What a LIM domain asks of a small helical binder

The target is a LIM zinc-binding domain-containing protein from Rhabditomorpha, a group of roundworms. LIM domains are small zinc-holding folds that commonly serve as docking surfaces for other proteins. Target sequence: MPPAEKCALCVKNVYRAEQFQCFGLLYHVNCFRCAECKQALRVEKANRSKTGELYCKVHFKLLEERQKRKMEEEENNNNCTIPAQIIIEP

The site mixes greasy and charged ground. Phe20, Val29, Phe32 and Ala40 offer hydrophobic surface, Arg16, Arg33, Arg42 and Lys45 carry positive charge, and Glu18 and Glu44 are acidic.

The binder is an 84-residue minibinder that meets this site with its second and third helices. Starting sequence: MPPEEVLKELEDYYEKKLKKYGKIIKDEDDRKVLLEYGEQLLKNAKEAAKEEPDYLKETKEYFKKNIDIAAELVVETYRKKQNN

The two are predicted to dock like this:
Amino acid sequence: MPPAEKCALCVKNVYRAEQFQCFGLLYHVNCFRCAECKQALRVEKANRSKTGELYCKVHFKLLEERQKRKMEEEENNNNCTIPAQIIIEP
Amino acid sequence: MPPEEVLKELEDYYEKKLKKYGKIIKDEDDRKVLLEYGEQLLKNAKEAAKEEPDYLKETKEYFKKNIDIAAELVVETYRKKQNN
């Protein structure tokens, strides 16, 4: 009996009848969906994050944009910049 | 039942699902997802027929179930787009 194959997302056994292969990894067919909107993913439009989660093109771009802003904010905070945000007073 | 007959049954089952859901799903990307999921499941069955024919015979209904799961997932995705 070959070694058990694990789903890259849920870490449970994935048997041949339920396997979907992408990114050199195995998934349950039902696990191969965008982590944000939960929609089924087309192989050509699926994106895998550094933490191993899958995203559609739209939500992957949003993830990248959030990470880019976060990195820029960390740089600016070290320099005590003039506030780029509007501070709302009560 | 020889593995070739199991494969033919699974292929016919998938074709039946394609015809059924192809009338519902109008979005081309969602149709392509259905094709991709079904083609991978049938590829898995073809490999099992060569490598594990007793497994294929014993799990035929699981393959059919997963063809259904894949099709229903794509229909759900399509219908969510229509409701937004």
């Amino acid at each position: 009996m070959p070694p058990a194959e694990k789903c890259a997302l849920c870490v449970k056994n994935v048997y041949r009848a339920e396997q979907f292969q992408c990114f050199g990894l195995l998934y349950h067919v039902n696990c191969f969906r965008c982590a944000e909107c939960k929609q089924a993913l087309r192989v050509e439009k699926a994106n895998r994050s550094k933490t191993g989660e899958l995203y559609c093109k739209v939500h992957f771009k949003l993830l990248e944009e959030r990470q880019k802003r976060k990195m820029e904010e960390e740089e600016n905070n070290n320099n005590c910049t003039i506030p780029a945000q509007i501070i709302i007073e009560p | 039942m020889p593995p070739e007959e199991v494969l033919k049954e699974l292929e016919d089952y998938y074709e039946k699902k394609l015809k059924k859901y192809g009338k519902i799903i109008k979005d081309e990307d969602d149709r392509k997802v259905l094709l991709e999921y079904g083609e991978q499941l049938l590829k898995n069955a073809k490999e099992a027929a060569k490598e594990e024919p007793d497994y294929l015979k014993e799990t035929k209904e699981y393959f059919k179930k997963n063809i259904d799961i894949a099709a229903e997932l794509v229909v759900e995705t399509y219908r969510k787009k229509q409701n937004n």

In the starting model, binder Tyr37 sits among the target's Phe20, Val29, Phe32 and Ala40, while binder Asp29, Glu36, Glu51 and Glu76 pair with target arginines. Every structure and outcome below is computed by a prediction model, not measured, and real binding may differ.

Problem: True or false: compared with the best design so far, p.Phe63Lys + p.Asn66Thr, both on helix 3, changes binding to the target very little.

Solution: False; predicted binding deteriorates badly, and the edits are dropped. Phe63 lay against the target's Arg16 and Ala17, and Asn66 hydrogen-bonded to the backbone of Ala17. The mutant has no reliable modelled pose, so its new contacts are unknown. One likely factor is Lys63, which puts positive charge near Arg16.

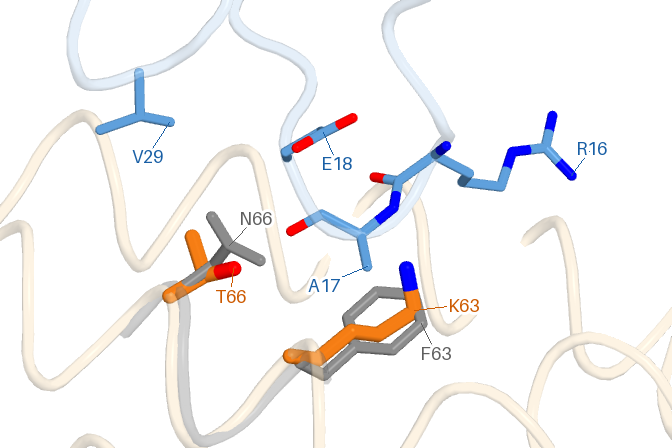
Binder edits p.Asn66Thr and p.Phe63Lys laid onto the earlier design's pose, near target Arg16, Ala17, Glu18 and Val29; old side chains are gray, new ones orange and target residues blue. Here and below, any dashes link polar atoms that lie close in one sampled model; some don't hold up in repeat predictions, and the text doesn't count them.

Problem: Does p.Tyr37Ile + p.Ala70Phe, on helices 2 and 3, undermine what the best design so far already does well against the target?

Solution: Yes, it is predicted to undermine it, and the starting design stays in place. Tyr37 touched Phe20, Val29, Phe32 and Ala40 and hydrogen-bonded to the backbone of Phe32 and Leu41; Ala70 only grazed Val29. The mutant's placement is uncertain. Perhaps the shorter, branched isoleucine fills less of this pocket, though Phe70 may share the blame.

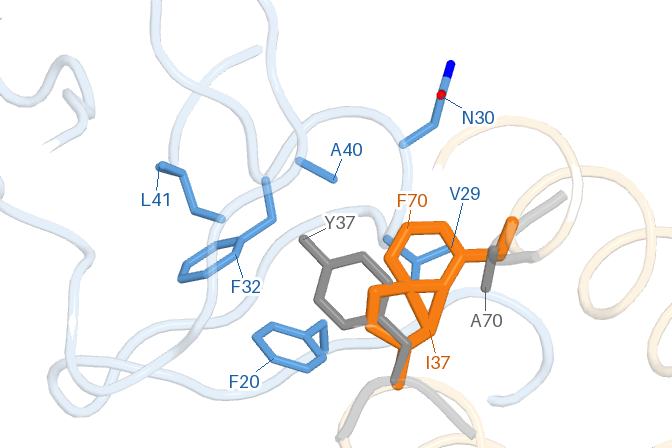
Binder edits p.Tyr37Ile and p.Ala70Phe near target Phe20, Val29, Asn30, Phe32, Ala40 and Leu41.

Problem: Suppose p.Glu36Phe + p.Glu52Asn + p.Asn66Tyr + p.Lys80Gln were introduced into the binder. What would happen to its binding?

Solution: It would probably weaken, so none of the four is kept. Glu36, on helix 2, paired with target Arg42 and hydrogen-bonded to the backbone of Val43. Asn66 held Ala17's backbone, while Glu52 and Lys80 made only slight contact. No trustworthy pose shows what replaced these. Phenylalanine cannot make Glu36's side-chain hydrogen bond, which may contribute.

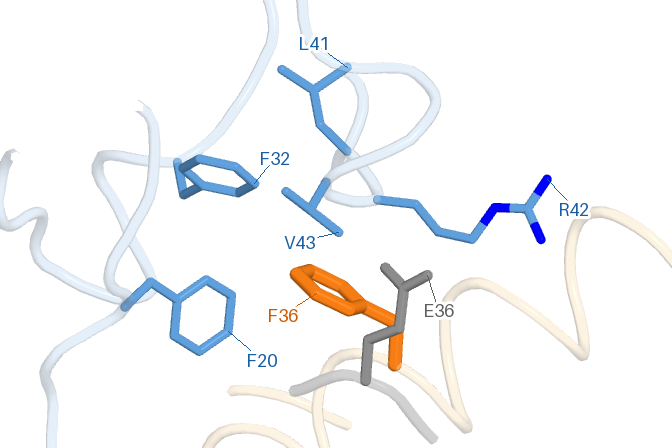
Binder edit p.Glu36Phe near target Phe20, Phe32, Leu41, Arg42 and Val43.

Problem: Is this binder improved by p.Tyr37Phe + p.Glu52Met + p.Ile69Tyr + p.Ala70Tyr?

Solution: It appears not; predicted binding worsens greatly, and the best design so far is unchanged. Tyr37 had its pocket and two backbone hydrogen bonds, Ile69 rested on target Asn30, and Ala70 sat lightly by Val29. The model cannot settle how this mutant docks. Two bulky rings at neighboring helix 3 positions plausibly crowd the surface, but the four effects cannot be separated.

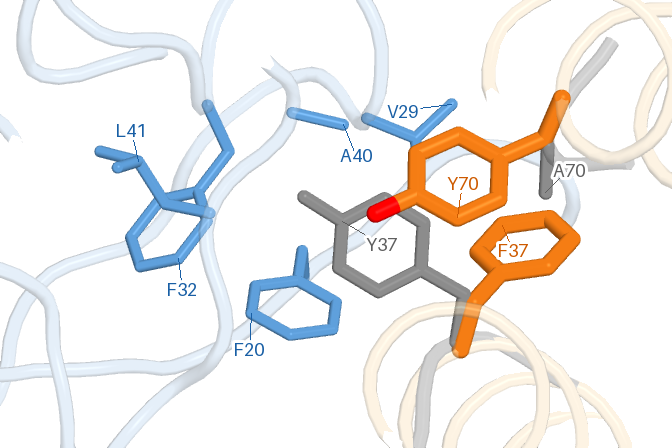
Binder edits p.Tyr37Phe and p.Ala70Tyr near target Phe20, Val29, Phe32, Ala40 and Leu41.

Problem: Tell me if p.Leu41His + p.Leu73Trp, one edit on each of the two binding helices, compromises binding.

Solution: Yes, binding is predicted to be compromised, and both edits are set aside. Leu41 nestled against target Glu18 and Val29, and Leu73 against Arg33 and Ala40. Where the new side chains go is unclear. Tryptophan is much larger than leucine, so crowding beside Ala40 is a reasonable suspicion.

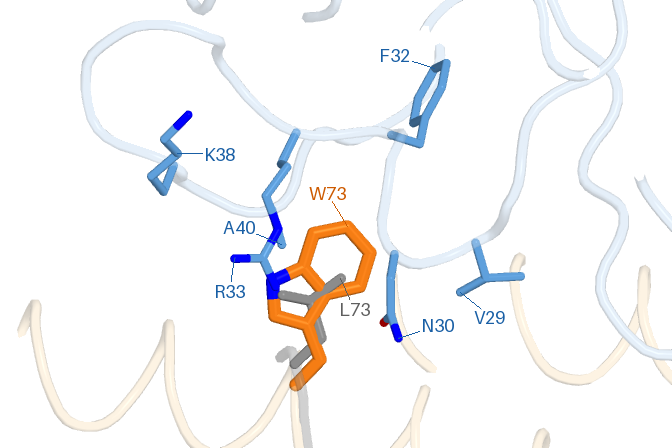
Binder edit p.Leu73Trp near target Val29, Asn30, Phe32, Arg33, Lys38 and Ala40.

Problem: True or false: p.Ala48Gly + p.Phe63Arg + p.Ile69Lys + p.Leu73Glu leaves binding to the target much as it is in the best design so far.

Solution: False; a large loss of binding is predicted, and the starting design still leads. Phe63, Ile69 and Leu73 had given helix 3 its greasy contacts, with Arg16 and Ala17, Asn30, and Arg33 and Ala40 respectively; Ala48 hardly met Arg16. The new arrangement is not modelled with confidence. Swapping three hydrophobic side chains for charged ones probably costs helix 3 much of its grip.

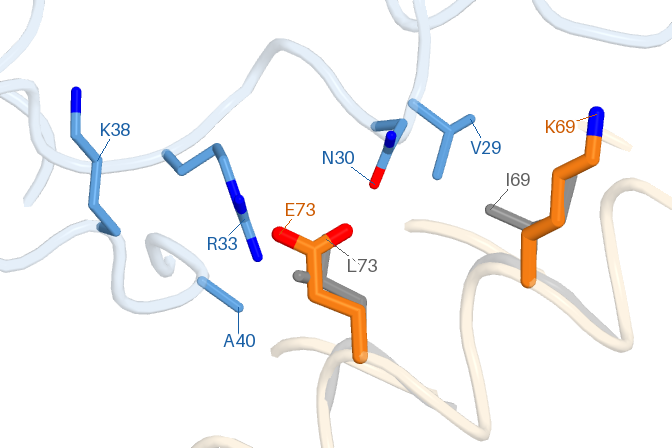
Binder edits p.Leu73Glu and p.Ile69Lys laid onto the earlier design's pose, near target Val29, Asn30, Arg33, Lys38 and Ala40.

Problem: Does p.Tyr55Arg + p.Tyr62Lys, in the loop before helix 3 and on that helix, undermine what the best design so far does well?

Solution: No, it is predicted to build on it, by a large margin, and both edits are carried forward. Tyr62 had rested on target Ala17; Lys62 instead reaches Tyr15 and Glu18, forming a salt bridge with Glu18. Arg55 gives up Tyr55's contact with Arg16 and finds no steady partner. The new charge pairing is the likeliest benefit, though the edits were not tested apart.

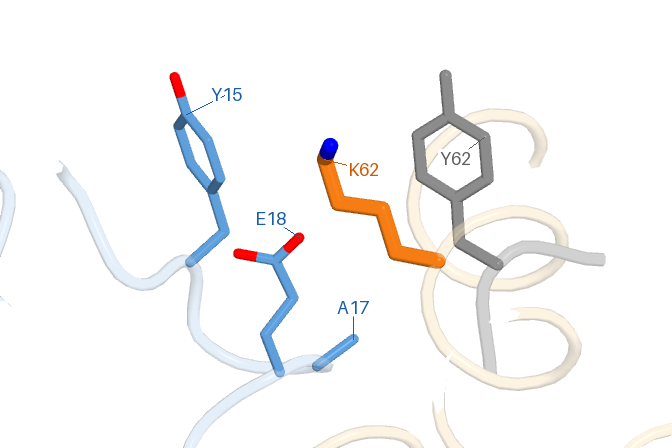
Binder edit p.Tyr62Lys near target Tyr15, Ala17 and Glu18.

Problem: Suppose p.Lys32Leu + p.Glu36Ser + p.Glu47His + p.Glu52Asp were introduced into this new best design. What would happen to its binding?

Solution: It would probably weaken severely, so the Arg55 and Lys62 design stands. Lys32 sat near the like-charged Arg42, Glu36 hydrogen-bonded to Val43's backbone, and Glu47 formed a salt bridge with Arg16; Glu52 touched nothing steadily. The mutant's own contacts cannot be read. Losing the negative charge of Glu47 opposite Arg16 may be part of the cost.

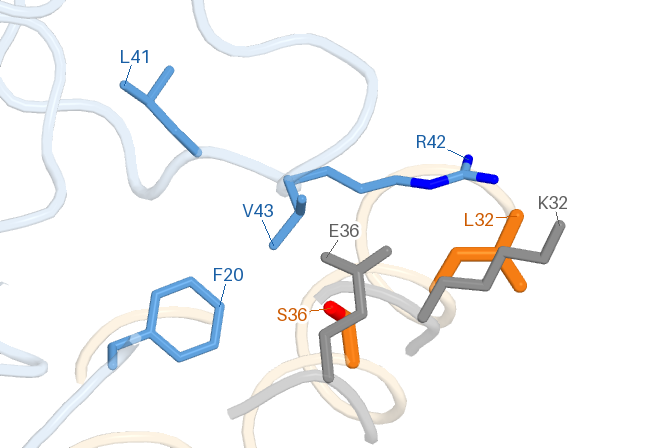
Binder edits p.Glu36Ser and p.Lys32Leu near target Phe20, Leu41, Arg42 and Val43.

Problem: Is this binder improved by p.Asn44Tyr, a single edit on helix 2?

Solution: It appears not; binding is predicted to worsen greatly, and Asn44 is retained. Asn44 lay against target Arg16 and hydrogen-bonded to the backbone of Gln19. Tyr44 leans on Gln19 and Gln21 instead, without that bond, and binder Glu36 ends up near the target's like-charged Glu44. The bulkier ring seems to trade a compact polar contact for a poorer fit.

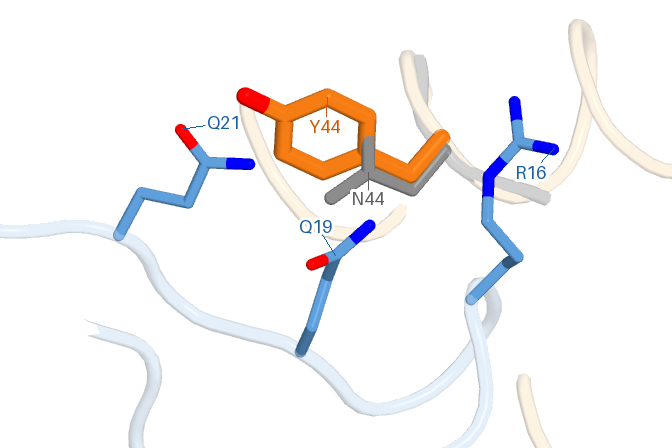
Binder edit p.Asn44Tyr near target Arg16, Gln19 and Gln21.

Problem: Tell me if p.Glu36Asp + p.Glu52His compromises binding.

Solution: Yes, the model expects weaker binding, and neither edit is adopted. Asp36 still touches target Val43 but loses the hydrogen bond to its backbone. Residue 52 has no steady contact before or after. Aspartate's shorter side chain is the likely reason the bond is lost.

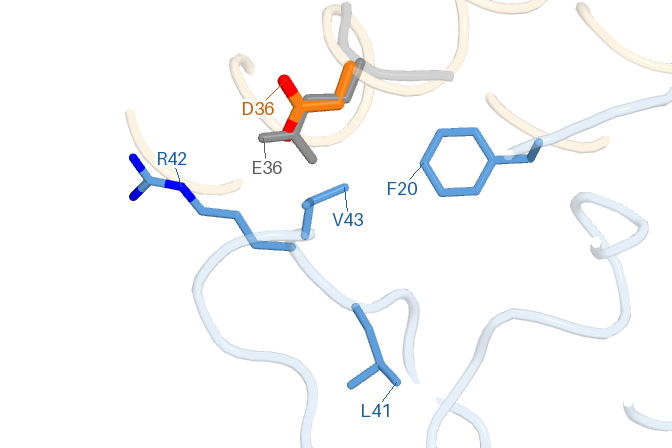
Binder edit p.Glu36Asp near target Phe20, Leu41, Arg42 and Val43.

Problem: True or false: compared with the best design so far, p.Lys32Arg + p.Glu58Leu + p.Phe63Met + p.Leu73Phe makes little difference to binding.

Solution: False; predicted binding falls sharply, and the four edits go no further. Before them, Lys32 was near target Arg42, Phe63 brushed Ala17, Leu73 lay on Ala40, and Glu58 had no steady contact. With no dependable pose for the mutant, the contacts cannot explain so large a drop. Extra bulk at residue 73 is one possible contributor.

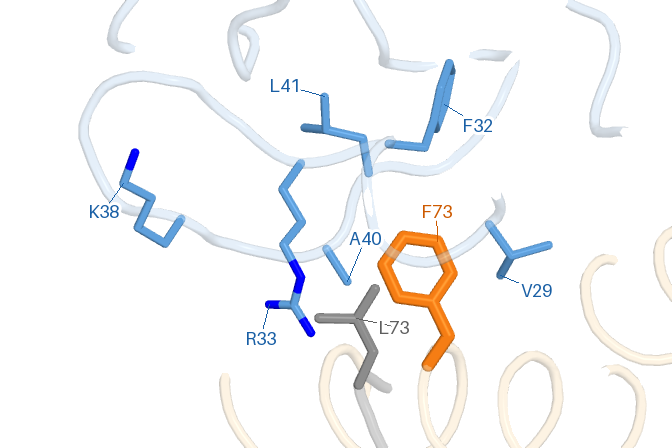
Binder edit p.Leu73Phe near target Val29, Phe32, Arg33, Lys38, Ala40 and Leu41.

Problem: Does p.Tyr37Val, alone on helix 2, undermine the best design so far?

Solution: Yes, it is predicted to undermine it, and Tyr37 stays. Val37 keeps Phe20 and Val29 but loses Phe32, including the hydrogen bond to its backbone. Binder Glu36 regains a salt bridge with Arg42, yet Lys62 loses its contacts with Tyr15 and Glu18. Valine's short side chain probably leaves the pocket underfilled.

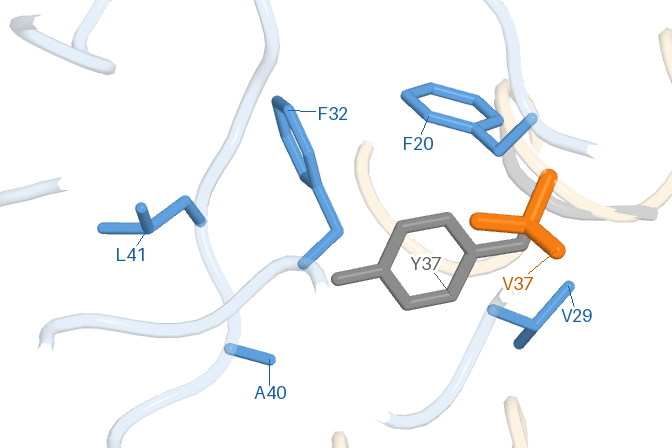
Binder edit p.Tyr37Val near target Phe20, Val29, Phe32, Ala40 and Leu41.

Problem: Suppose p.Glu36Asp + p.Ala70Asn were introduced into the binder. What would happen to its binding?

Solution: It would probably weaken by a wide margin, so Glu36 and Ala70 remain. Asp36 again loses the hydrogen bond to Val43's backbone. Asn70 now lies on target Val29, while binder Leu41 moves off Val29 and Glu18 toward Ala17. A polar amide is a doubtful match for Val29, but the pair cannot be untangled.

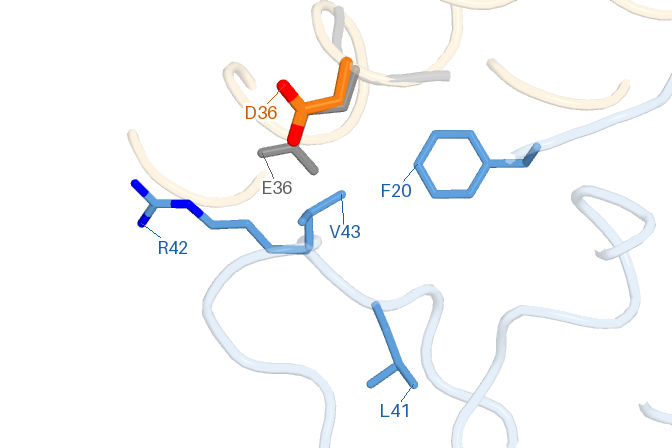
Binder edit p.Glu36Asp near target Phe20, Leu41, Arg42 and Val43.

Problem: Is this binder improved by p.Gln40Leu + p.Leu73Tyr?

Solution: It appears not; a large loss is predicted, and both positions keep their residues. Gln40, on helix 2, touched target Phe20 and Gln21 and hydrogen-bonded to Gln21's backbone, while Leu73 rested on Ala40. The mutant's pose is too uncertain to interpret. Leucine cannot replace glutamine's hydrogen bond, a plausible part of the loss.

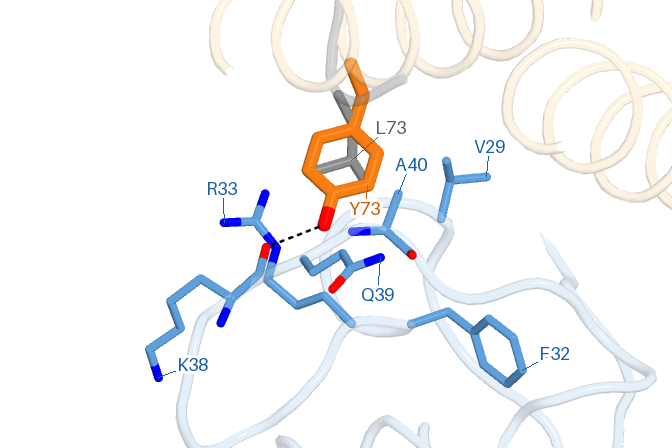
Binder edit p.Leu73Tyr near target Val29, Phe32, Arg33, Lys38, Gln39 and Ala40.

Problem: Tell me if p.Glu36Gln, a single edit on helix 2, compromises binding.

Solution: It doesn't; it is predicted to strengthen it, and Gln36 joins the best design so far. Gln36 keeps the contact with Val43 and the hydrogen bond to its backbone, then adds a hydrogen bond to target Glu44. Glutamine is about as long as glutamate but neutral, which probably suits a spot beside an acid.

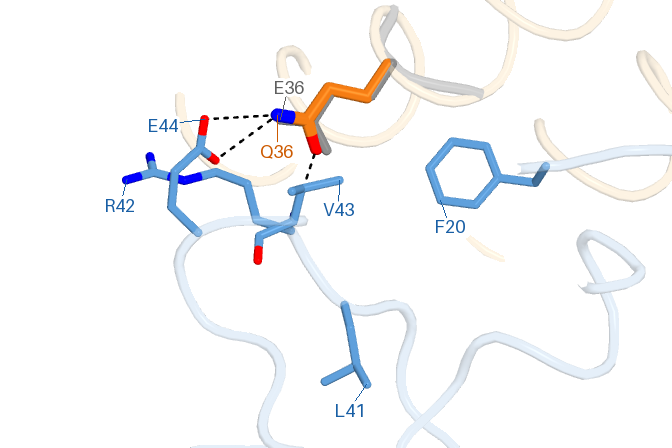
Binder edit p.Glu36Gln near target Phe20, Leu41, Arg42, Val43 and Glu44.

Problem: True or false: p.Val33Thr + p.Tyr37Met + p.Lys62Arg + p.Leu73Val changes binding very little compared with the best design so far.

Solution: False; predicted binding improves, and all four edits are kept. Met37 holds Phe20 and Val29 but gives up Phe32 and Ala40. Thr33 shifts from Leu41 and Arg42 to Ala40, Arg62 preserves the salt bridge with Glu18, and Val73 touches Asn30 and Arg33 as well as Ala40. Compact Val73 may let helix 3 sit closer, but no single edit can claim the gain.

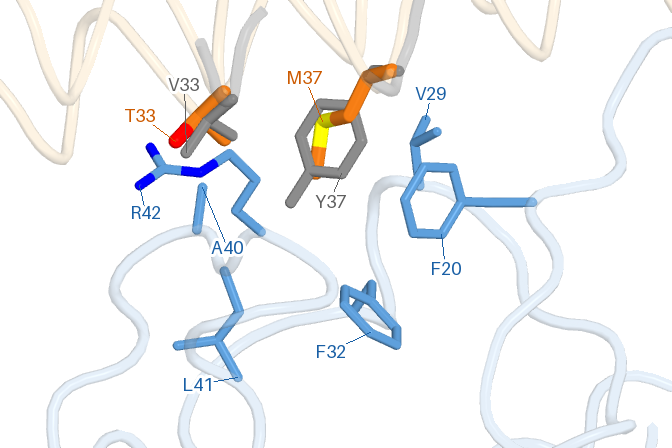
Binder edits p.Tyr37Met and p.Val33Thr near target Phe20, Val29, Phe32, Ala40, Leu41 and Arg42.

That last mutant is the best design overall, with predicted binding far better than the start. Final sequence: MPPEEVLKELEDYYEKKLKKYGKIIKDEDDRKTLLQMGEQLLKNAKEAAKEEPDRLKETKERFKKNIDIAAEVVVETYRKKQNN

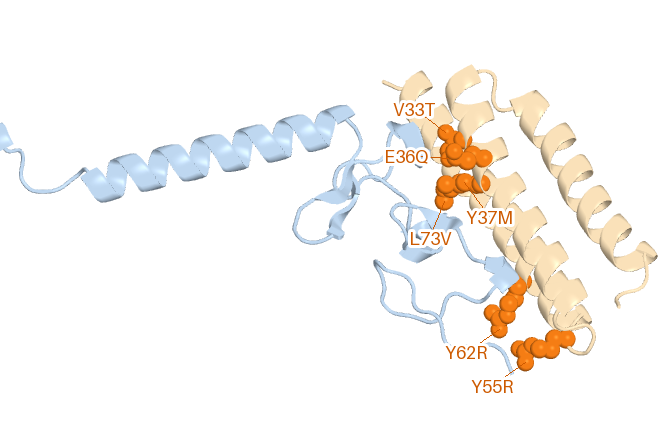
The whole final complex, with the target pale blue, the binder pale orange, and the side chains that differ from the start as orange spheres.

What does this target want from a binder? The predictions favor a neutral, glutamine-length side chain at 36, able to hydrogen-bond with Val43's backbone and Glu44; aspartate looks too short. Position 62 favors positive charge facing Glu18, with lysine and arginine both making that pairing. At 44, asparagine is clearly preferred to tyrosine.

Position 37 favors a side chain that fills the space by Phe20 and Val29. Valine alone is too small, while methionine does well, though only in company. At 73, a compact hydrophobic residue looks best: every mutant with an aromatic or glutamate there fares worse, always alongside other edits.

With similar caution, keep Gln40 for Gln21's backbone, Leu41 and Ile69 as greasy contacts, and Ala70 small. Retain the acids at 29, 47, 51 and 76 that face target arginines. Avoid adding positive charge at 63, near Arg16, and avoid bulk where helix 3 runs close to the target.